# Designing a minibinder against MSS4

The target is the guanine nucleotide exchange factor MSS4 from Protostomia.

Target sequence: MAECDTKNDPSEQNDFSEDGKNRTKIFCERCSSLVLLPKSAMYCKSEFFMPHMKKKKEGLDSNGEKLSDFWKVGDMFTFENVGFCNTVDNIKYLVCADCEVGPIGWHDISDKTAYYIALDRVVHKD

Starting binder sequence: QSRRELFLEHVRRHVAPDSPDEERILMQSFDDIFAKHRGELESIKDPVELKAYMDIAVKDFMRLYASRVDEYYARVNQ

Co-folded model of the target and the binder:
């Protein structure tokens, strides 16, 4: 599963981070709904397979891509407009709750304190 | 449409239960959260204020629901 090493400070390798946290607001790329406020998530580098984005009602795409950059939060309350879509094995995938397009992130049910949003599936904007 | 029904529709946009057990957890969590927020959910008349309050209550629901789903799977997988 994804592991994040906050002491290695890999966030110095991306312009959206400050002190290991998201410097900017984070929005849905499809409908611009707010996902995360500044400084609410930790940057983590992990390799995880993400199905291509579709409407929640259509189920998960069998095709996808490996992504490696994620915003980690410890509590669903931290998200503004994020919901669950389908579960595969032990993974609940996350969607934008307003337009219902995803996955934009993932949660391993066995790791109760970790919810991940893919940097490449959201917009970073002040 | 009652305030309970309106809030349940709002909640359902945030979840995708994959089994009867997850549906049961959803409804139990919904009932608990609605009871907690009932006063405001039933008394706010302004649609803009109501939407803002429902957004807060949904975050409360998502925290509870996610915790209960995780707990359920931990038990089933033992």
């Amino acid at each position: 599963m994804a592991e994040c090493d906050t002491k290695n400070d890999p966030s110095e390798q991306n312009d959206f981070s400050e002190d290991g946290k998201n410097r900017t607001k984070i929005f849905c790329e499809r409908c611009s709904s707010l996902v995360l406020l500044p400084k609410s998530a930790m940057y983590c580098k992990s390799e995880f397979f993400m199905p291509h984005m579709k409407k929640k009602k259509e189920g998960l795409d069998s095709n996808g891509e490996k992504l490696s950059d994620f915003w980690k939060v410890g509590d669903m309350f931290t998200f503004e407009n994020v919901g669950f879509c389908n579960t595969v094995d032990n993974i609940k995938y996350l969607v934008c709750a307003d337009c219902e397009v995803g996955p934009i992130g993932w949660h391993d049910i066995s790791d109760k304190t970790a919810y991940y949003i893919a940097l490449d599936r959201v917009v970073h904007k002040d | 449409q009652s305030r309970r029904e309106l809030f349940l529709e709002h909640v359902r946009r945030h979840v995708a239960p994959d089994s009867p057990d997850e549906e049961r957890i959803l409804m139990q969590s919904f009932d608990d959260i609605f009871a907690k927020h009932r006063g405001e959910l039933e008394s706010i008349k302004d649609p803009v204020e109501l939407k803002a309050y429902m957004d807060i209550a949904v975050k409360d629901f998502m925290r509870l629901y996610a915790s209960r789903v995780d707990e359920y799977y931990a038990r089933v997988n033992q």

All structures and binding effects described here are computed, and none is measured.

1. Q: The first mutant swaps V to K at position 48 and D to N at position 55, both in the binder's third helix. Neither old residue keeps steady contact with the target. How does it compare with the starting design? A: It shows a large predicted gain and becomes the parent, the design on which further swaps are made. K48 makes no lasting contact, and N55 only grazes target N81. Elsewhere, binder R13 settles against target A97 and E100, and binder A16 gains a backbone hydrogen bond to target N86, while some contacts lapse, including the salt bridge from binder E22 to target K92. The added net positive charge may suit a site containing the target's acidic E80, D98 and E100, but neither swap can be credited alone.

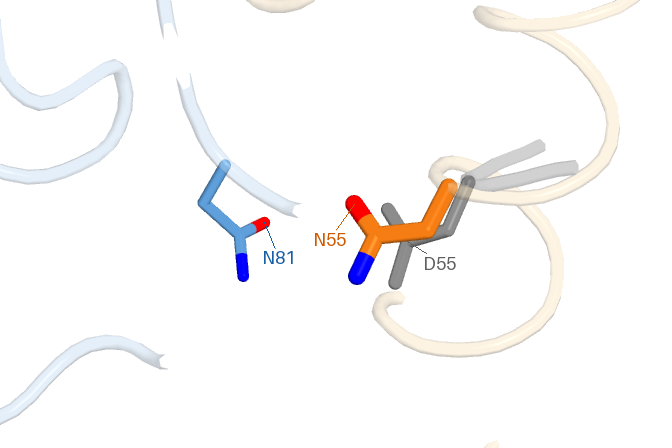
D to N at binder position 55 beside target N81, with the old side chain gray, the new one orange and the target blue. The close-ups each come from a single predicted structure, whose polar contacts are dashed; the text counts only contacts that most of the models share.

2. Q: In the third helix, binder K59 forms a salt bridge with target E80, and binder R63 rests on target F77. What follows from K to E at position 59 and R to G at position 63? A: Predicted affinity falls sharply, and the mutant cannot be placed reliably on the target. Glutamate probably repels E80, while glycine offers F77 no side chain and may loosen the helix.

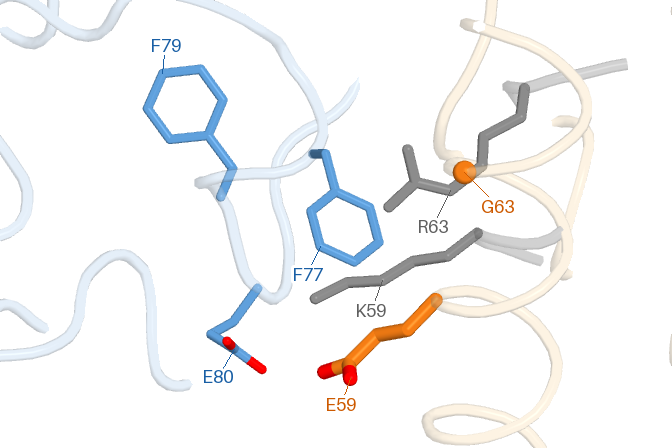
K to E at position 59 and R to G at position 63, with target F77, F79 and E80.

3. Q: The binder's loop residue D18 hydrogen-bonds to target N86 and T87 and forms a salt bridge with target K92. Binder K51, in the third helix, pairs with target D98. What do D to Q at position 18 and K to N at position 51 do? A: They bring a large predicted loss. No dependable bound arrangement emerges, plausibly because neutral amides cannot replace either salt bridge.

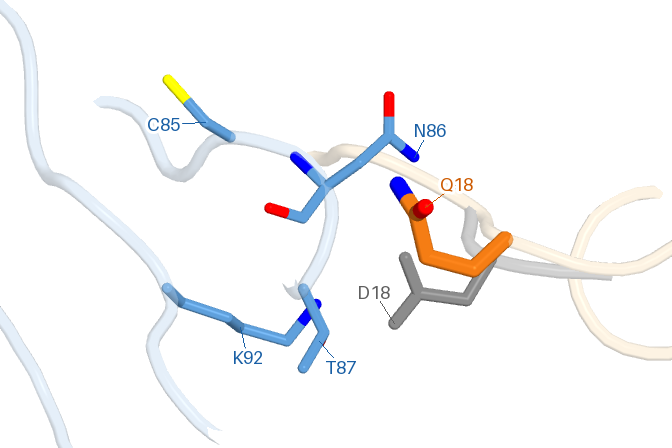
D to Q at position 18, overlaid on the parent's pose, with target N86, T87 and K92.

4. Q: Binder K51 pairs with target D98, and binder N55 lightly brushes target N81. How does a mutant with K to R at position 51 and N to H at position 55 fare? A: It comes out far behind in the prediction. Yet R51 keeps the salt bridge, and H55 lies against target E80, hydrogen-bonding to its side chain and backbone. The contacts do not explain this result.

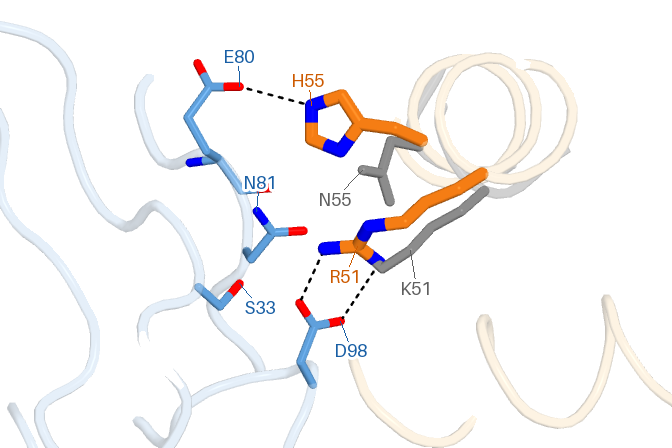
K to R at position 51 and N to H at position 55, with target E80, N81 and D98.

5. Q: Binder D18 engages target N86, T87 and K92, while binder A66, in the third helix, just reaches target M76. What happens with D to E at position 18 and A to V at position 66? A: Computed binding goes down steeply. E18 still holds T87 and K92, but it lets go of N86, as do the backbones of binder A16 and P17. V66 has no stable partner. Glutamate's extra length may displace the loop even though the charge is preserved.

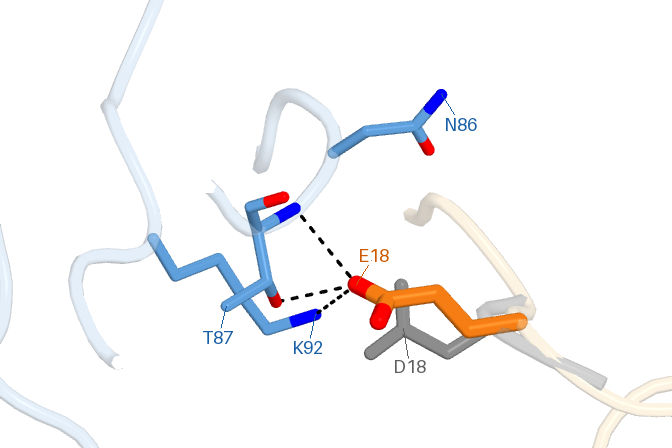
D to E at position 18, with target N86, T87 and K92.

6. Q: H14, in the binder's first helix, bonds backbone to backbone with target F84 and leans on target A97. Binder P17, in the loop, has a backbone hydrogen bond to target N86. What is the effect of H to Y at position 14 and P to Q at position 17? A: The pair is predicted to diminish binding greatly. Y14 keeps the old contacts and adds target N81, V82 and G83, but binder positions 16 to 18 lose their bonds to N86. A larger ring, or the loss of proline's rigidity, may unsettle the loop.

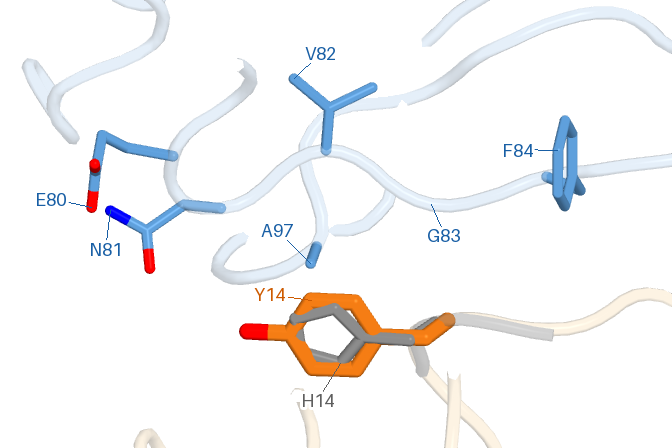
H to Y at position 14, with target E80 through F84 and A97.

7. Q: Binder A16, in the loop, nestles against target C85 and N86, with a backbone bond to the latter. Binder M62, in the third helix, lies on target F77 and F84. How do A to R at position 16 and M to I at position 62 perform? A: The predicted loss is large. R16 still touches C85 and N86, but the loop's hydrogen bonds to N86 disappear, and I62 merely skims target M76. Arginine may crowd the loop, and branched isoleucine seems unable to match methionine's reach to the aromatic rings.

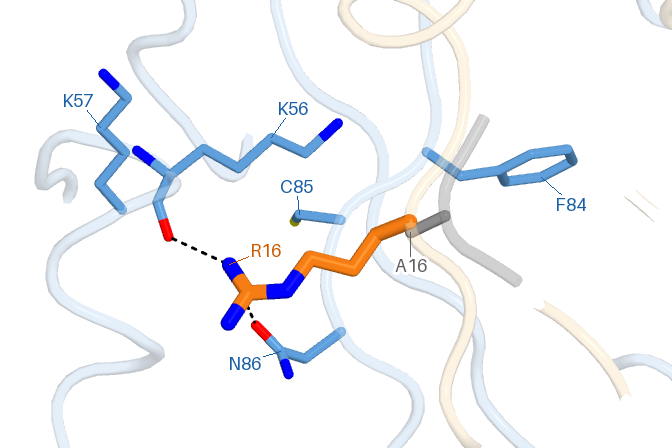
A to R at position 16, with target K56, F84, C85 and N86.

8. Q: In the first helix, binder R13 hydrogen-bonds to the backbone of target A97 and touches target E100, while binder H14 meets target F84 and A97. What comes of R to Q at position 13 and H to E at position 14? A: Predicted affinity falls far below the parent's, with no trustworthy placement of the binder. A shift toward negative charge is probably unwelcome near target D98 and E100.

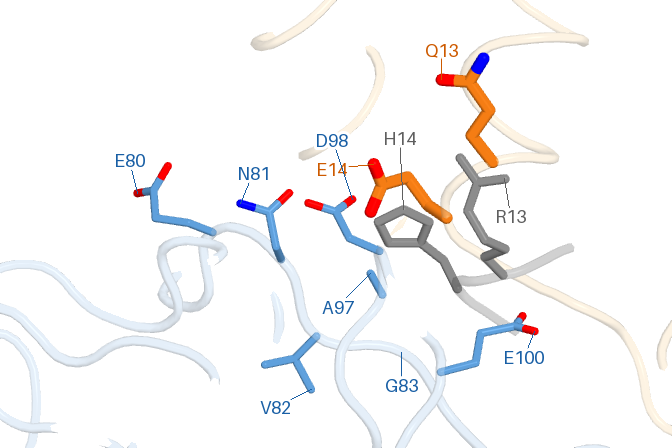
R to Q at position 13 and H to E at position 14, with target A97, D98 and E100.

9. Q: Binder R13 contacts target A97 and E100, and binder V15, in the loop, grazes target K56 and F84. What about R to M at position 13 with V to W at position 15? A: Computed binding is essentially unchanged, and the parent stays. M13 lies against target D98 and E100, and W15 against target M76, F84 and K92. The new packing may offset the lost hydrogen bonds from binder R13 to target A97 and from binder A16 to target N86.

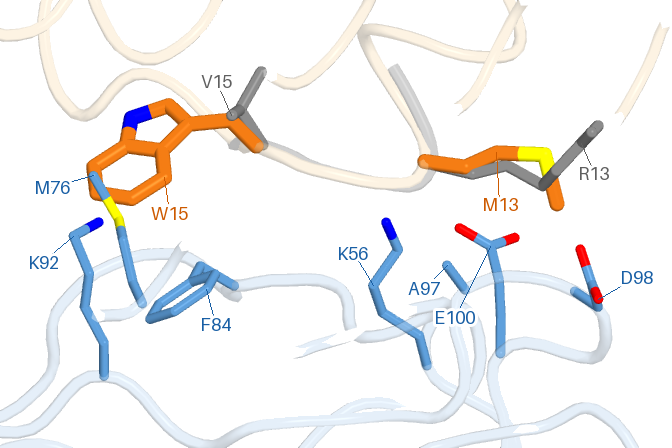
R to M at position 13 and V to W at position 15, with target M76, F84, K92, D98 and E100.

10. Q: Binder A16 sits against target C85 and N86, and binder D18 bonds to target N86, T87 and K92. Where do A to L at position 16 and D to N at position 18 leave the design? A: It ends up far behind in the prediction. L16 preserves the packing, but N18 retains only a hydrogen bond to T87, and the loop's backbone bonds to N86 vanish. Losing the salt bridge along with these bonds is a likely cause.

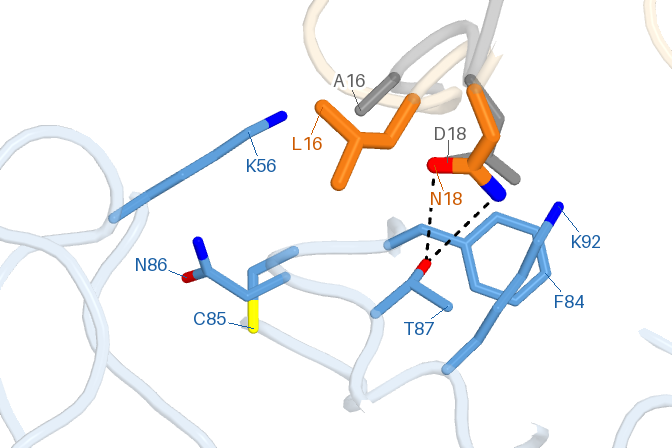
A to L at position 16 and D to N at position 18, with target C85, N86, T87 and K92.

11. Q: Binder N55 has a glancing contact with target N81, and binder M62 covers target F77 and F84. What results from N to H at position 55 and M to A at position 62? A: Computed binding goes down by a wide margin, and the binding mode becomes uncertain. Alanine probably leaves a gap over the aromatic rings, though the histidine may contribute too.

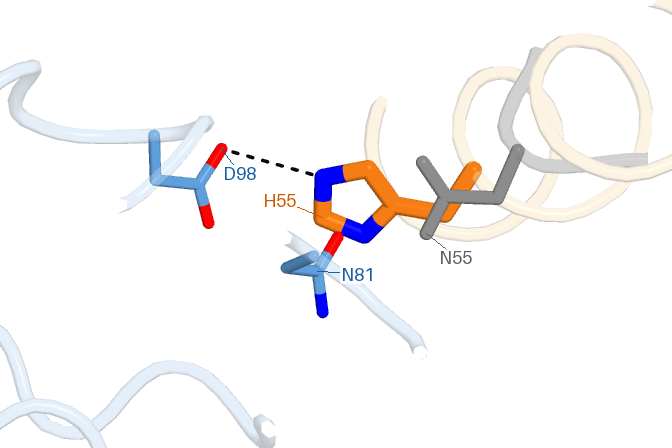
N to H at position 55, with target N81 and D98.

12. Q: The next mutant swaps D to N at position 18 and M to H at position 62. The aspartate bonds to target N86, T87 and K92, and the methionine rests on target F77 and F84. How does it do? A: Predicted affinity falls heavily, and no convincing complex forms in the model. The likely costs are the missing charge opposite K92 and a polar ring on a hydrophobic patch.

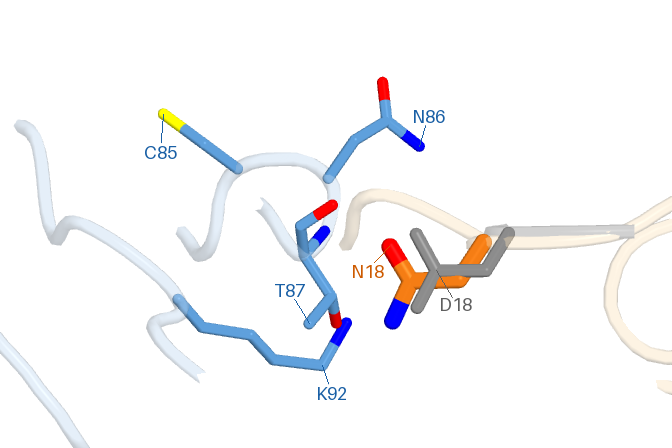
D to N at position 18, overlaid on the parent's pose, with target N86, T87 and K92.

13. Q: Binder N55 only brushes target N81, and binder A66 does the same with target M76. What do N to L at position 55 and A to F at position 66 bring? A: They are predicted to boost binding, and this mutant becomes the parent. L55 lies against target E80, and F66 against M76. Both swaps plausibly bury more surface, and aromatic rings pair well with methionine, but their shares of the gain cannot be separated.

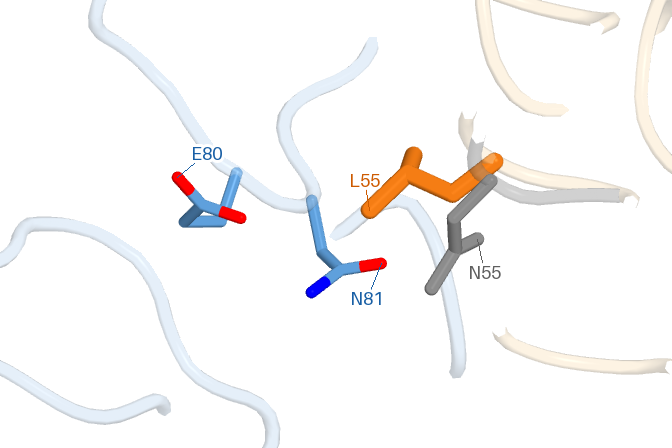
N to L at position 55, with target E80 and N81.

14. Q: In the new parent, binder D18 still bonds to target N86, T87 and K92, and binder M62 still meets target F77 and F84. What follows from D to L at position 18 and M to I at position 62? A: A large predicted loss follows, with the binder's position unresolved. Leucine's side chain can form neither hydrogen bonds nor a salt bridge, and isoleucine may again fit the aromatic patch poorly.

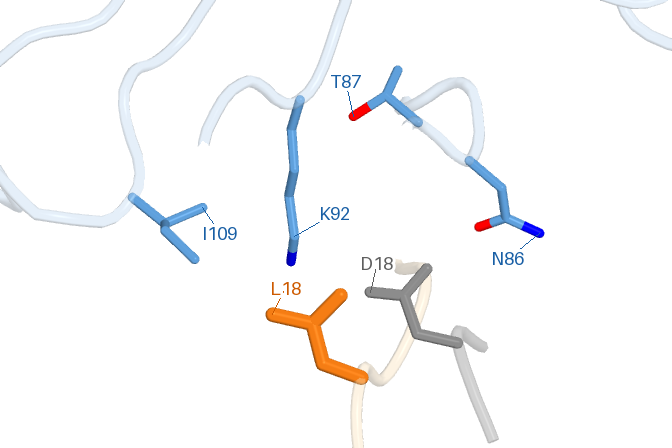
D to L at position 18, with target N86, T87 and K92.

15. Q: Binder V15 lightly touches target K56 and F84, and binder D18 holds target N86, T87 and K92. How does the loop take V to K at position 15 and D to S at position 18? A: The swaps are predicted to diminish binding severely, and no reliable pose is found. Serine lacks the charge to pair with K92, and the new lysine may be repelled by target K56 and K92.

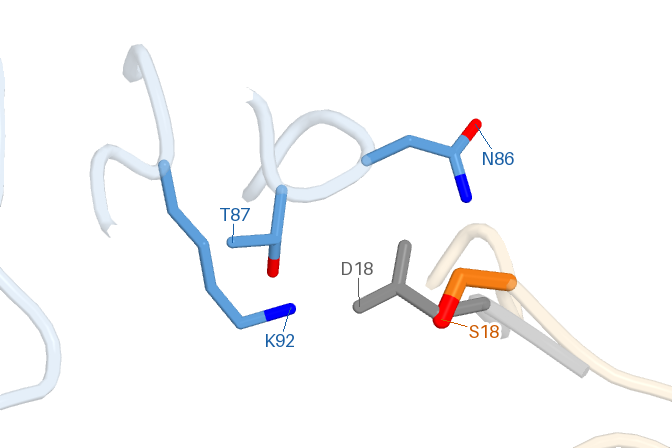
D to S at position 18, overlaid on the parent's pose, with target N86, T87 and K92.

16. Q: Binder H14 contacts target F84 and A97, and binder A16 fits against target C85 and N86. What happens with H to W at position 14 and A to I at position 16? A: The mutant comes out a long way behind in the prediction. W14 keeps the old contacts and adds target E80, N81 and V82, but I16 leaves C85 and N86 for target K56. Binder R12 also loses its backbone bond to K56. The added bulk probably pushes the loop out of place.

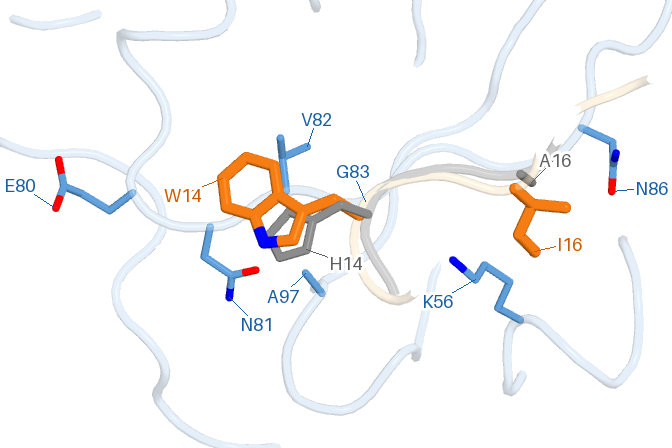
H to W at position 14 and A to I at position 16, with target K56, E80, N81, V82, N86 and A97.

17. Q: Binder D18 bonds to target N86, T87 and K92, and binder K51 pairs with target D98. What is the effect of D to Y at position 18 and K to Q at position 51? A: Computed binding goes down drastically, leaving no well-defined complex. Both swaps remove a salt-bridging charge, and tyrosine is probably too large for the aspartate's place.

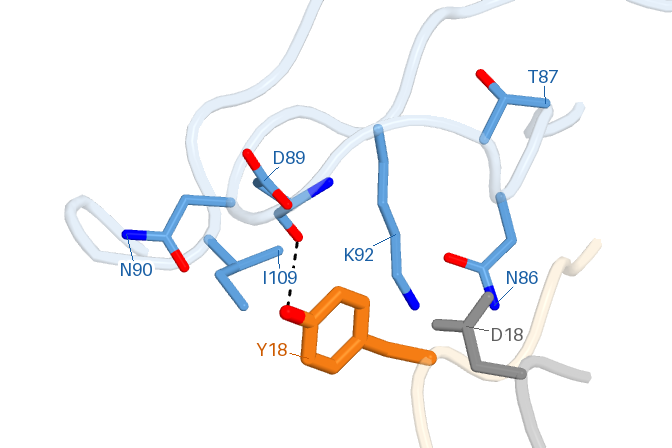
D to Y at position 18, with target N86, T87 and K92.

The best design overall is mutant 13, which has a confidently modelled interface and a large predicted gain over the start. It carries V to K at position 48, D to L at position 55 (by way of N) and A to F at position 66.

Final binder sequence: QSRRELFLEHVRRHVAPDSPDEERILMQSFDDIFAKHRGELESIKDPKELKAYMLIAVKDFMRLYFSRVDEYYARVNQ

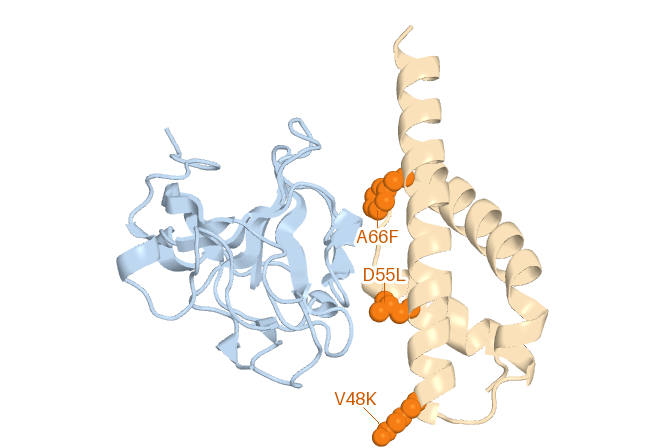
The final complex, with the target pale blue, the binder pale orange and side chains that differ from the start as orange spheres.

The predictions favor a binder whose first helix and loop follow target F84 through T87 closely. That means histidine at position 14, a small alanine at 16, proline at 17 and, most consistently, aspartate at 18, whose short acidic side chain links target N86, T87 and K92. Positions 13 and 15 appear more tolerant, accepting methionine and tryptophan together.

Along the binder's third helix, the predictions favor lysines at 51 and 59 opposite target D98 and E80, a flexible methionine at 62 over target F77 and F84, and arginine at 63 against F77. Leucine at 55 and phenylalanine at 66 together add packing on target E80 and M76.

The changes to avoid are replacing binder D18 or M62, even with similar residues, enlarging positions 14 or 16, placing histidine at 55, and adding negative charge near the target's acidic residues. Every mutant pairs two swaps, so these preferences for single positions remain inferences.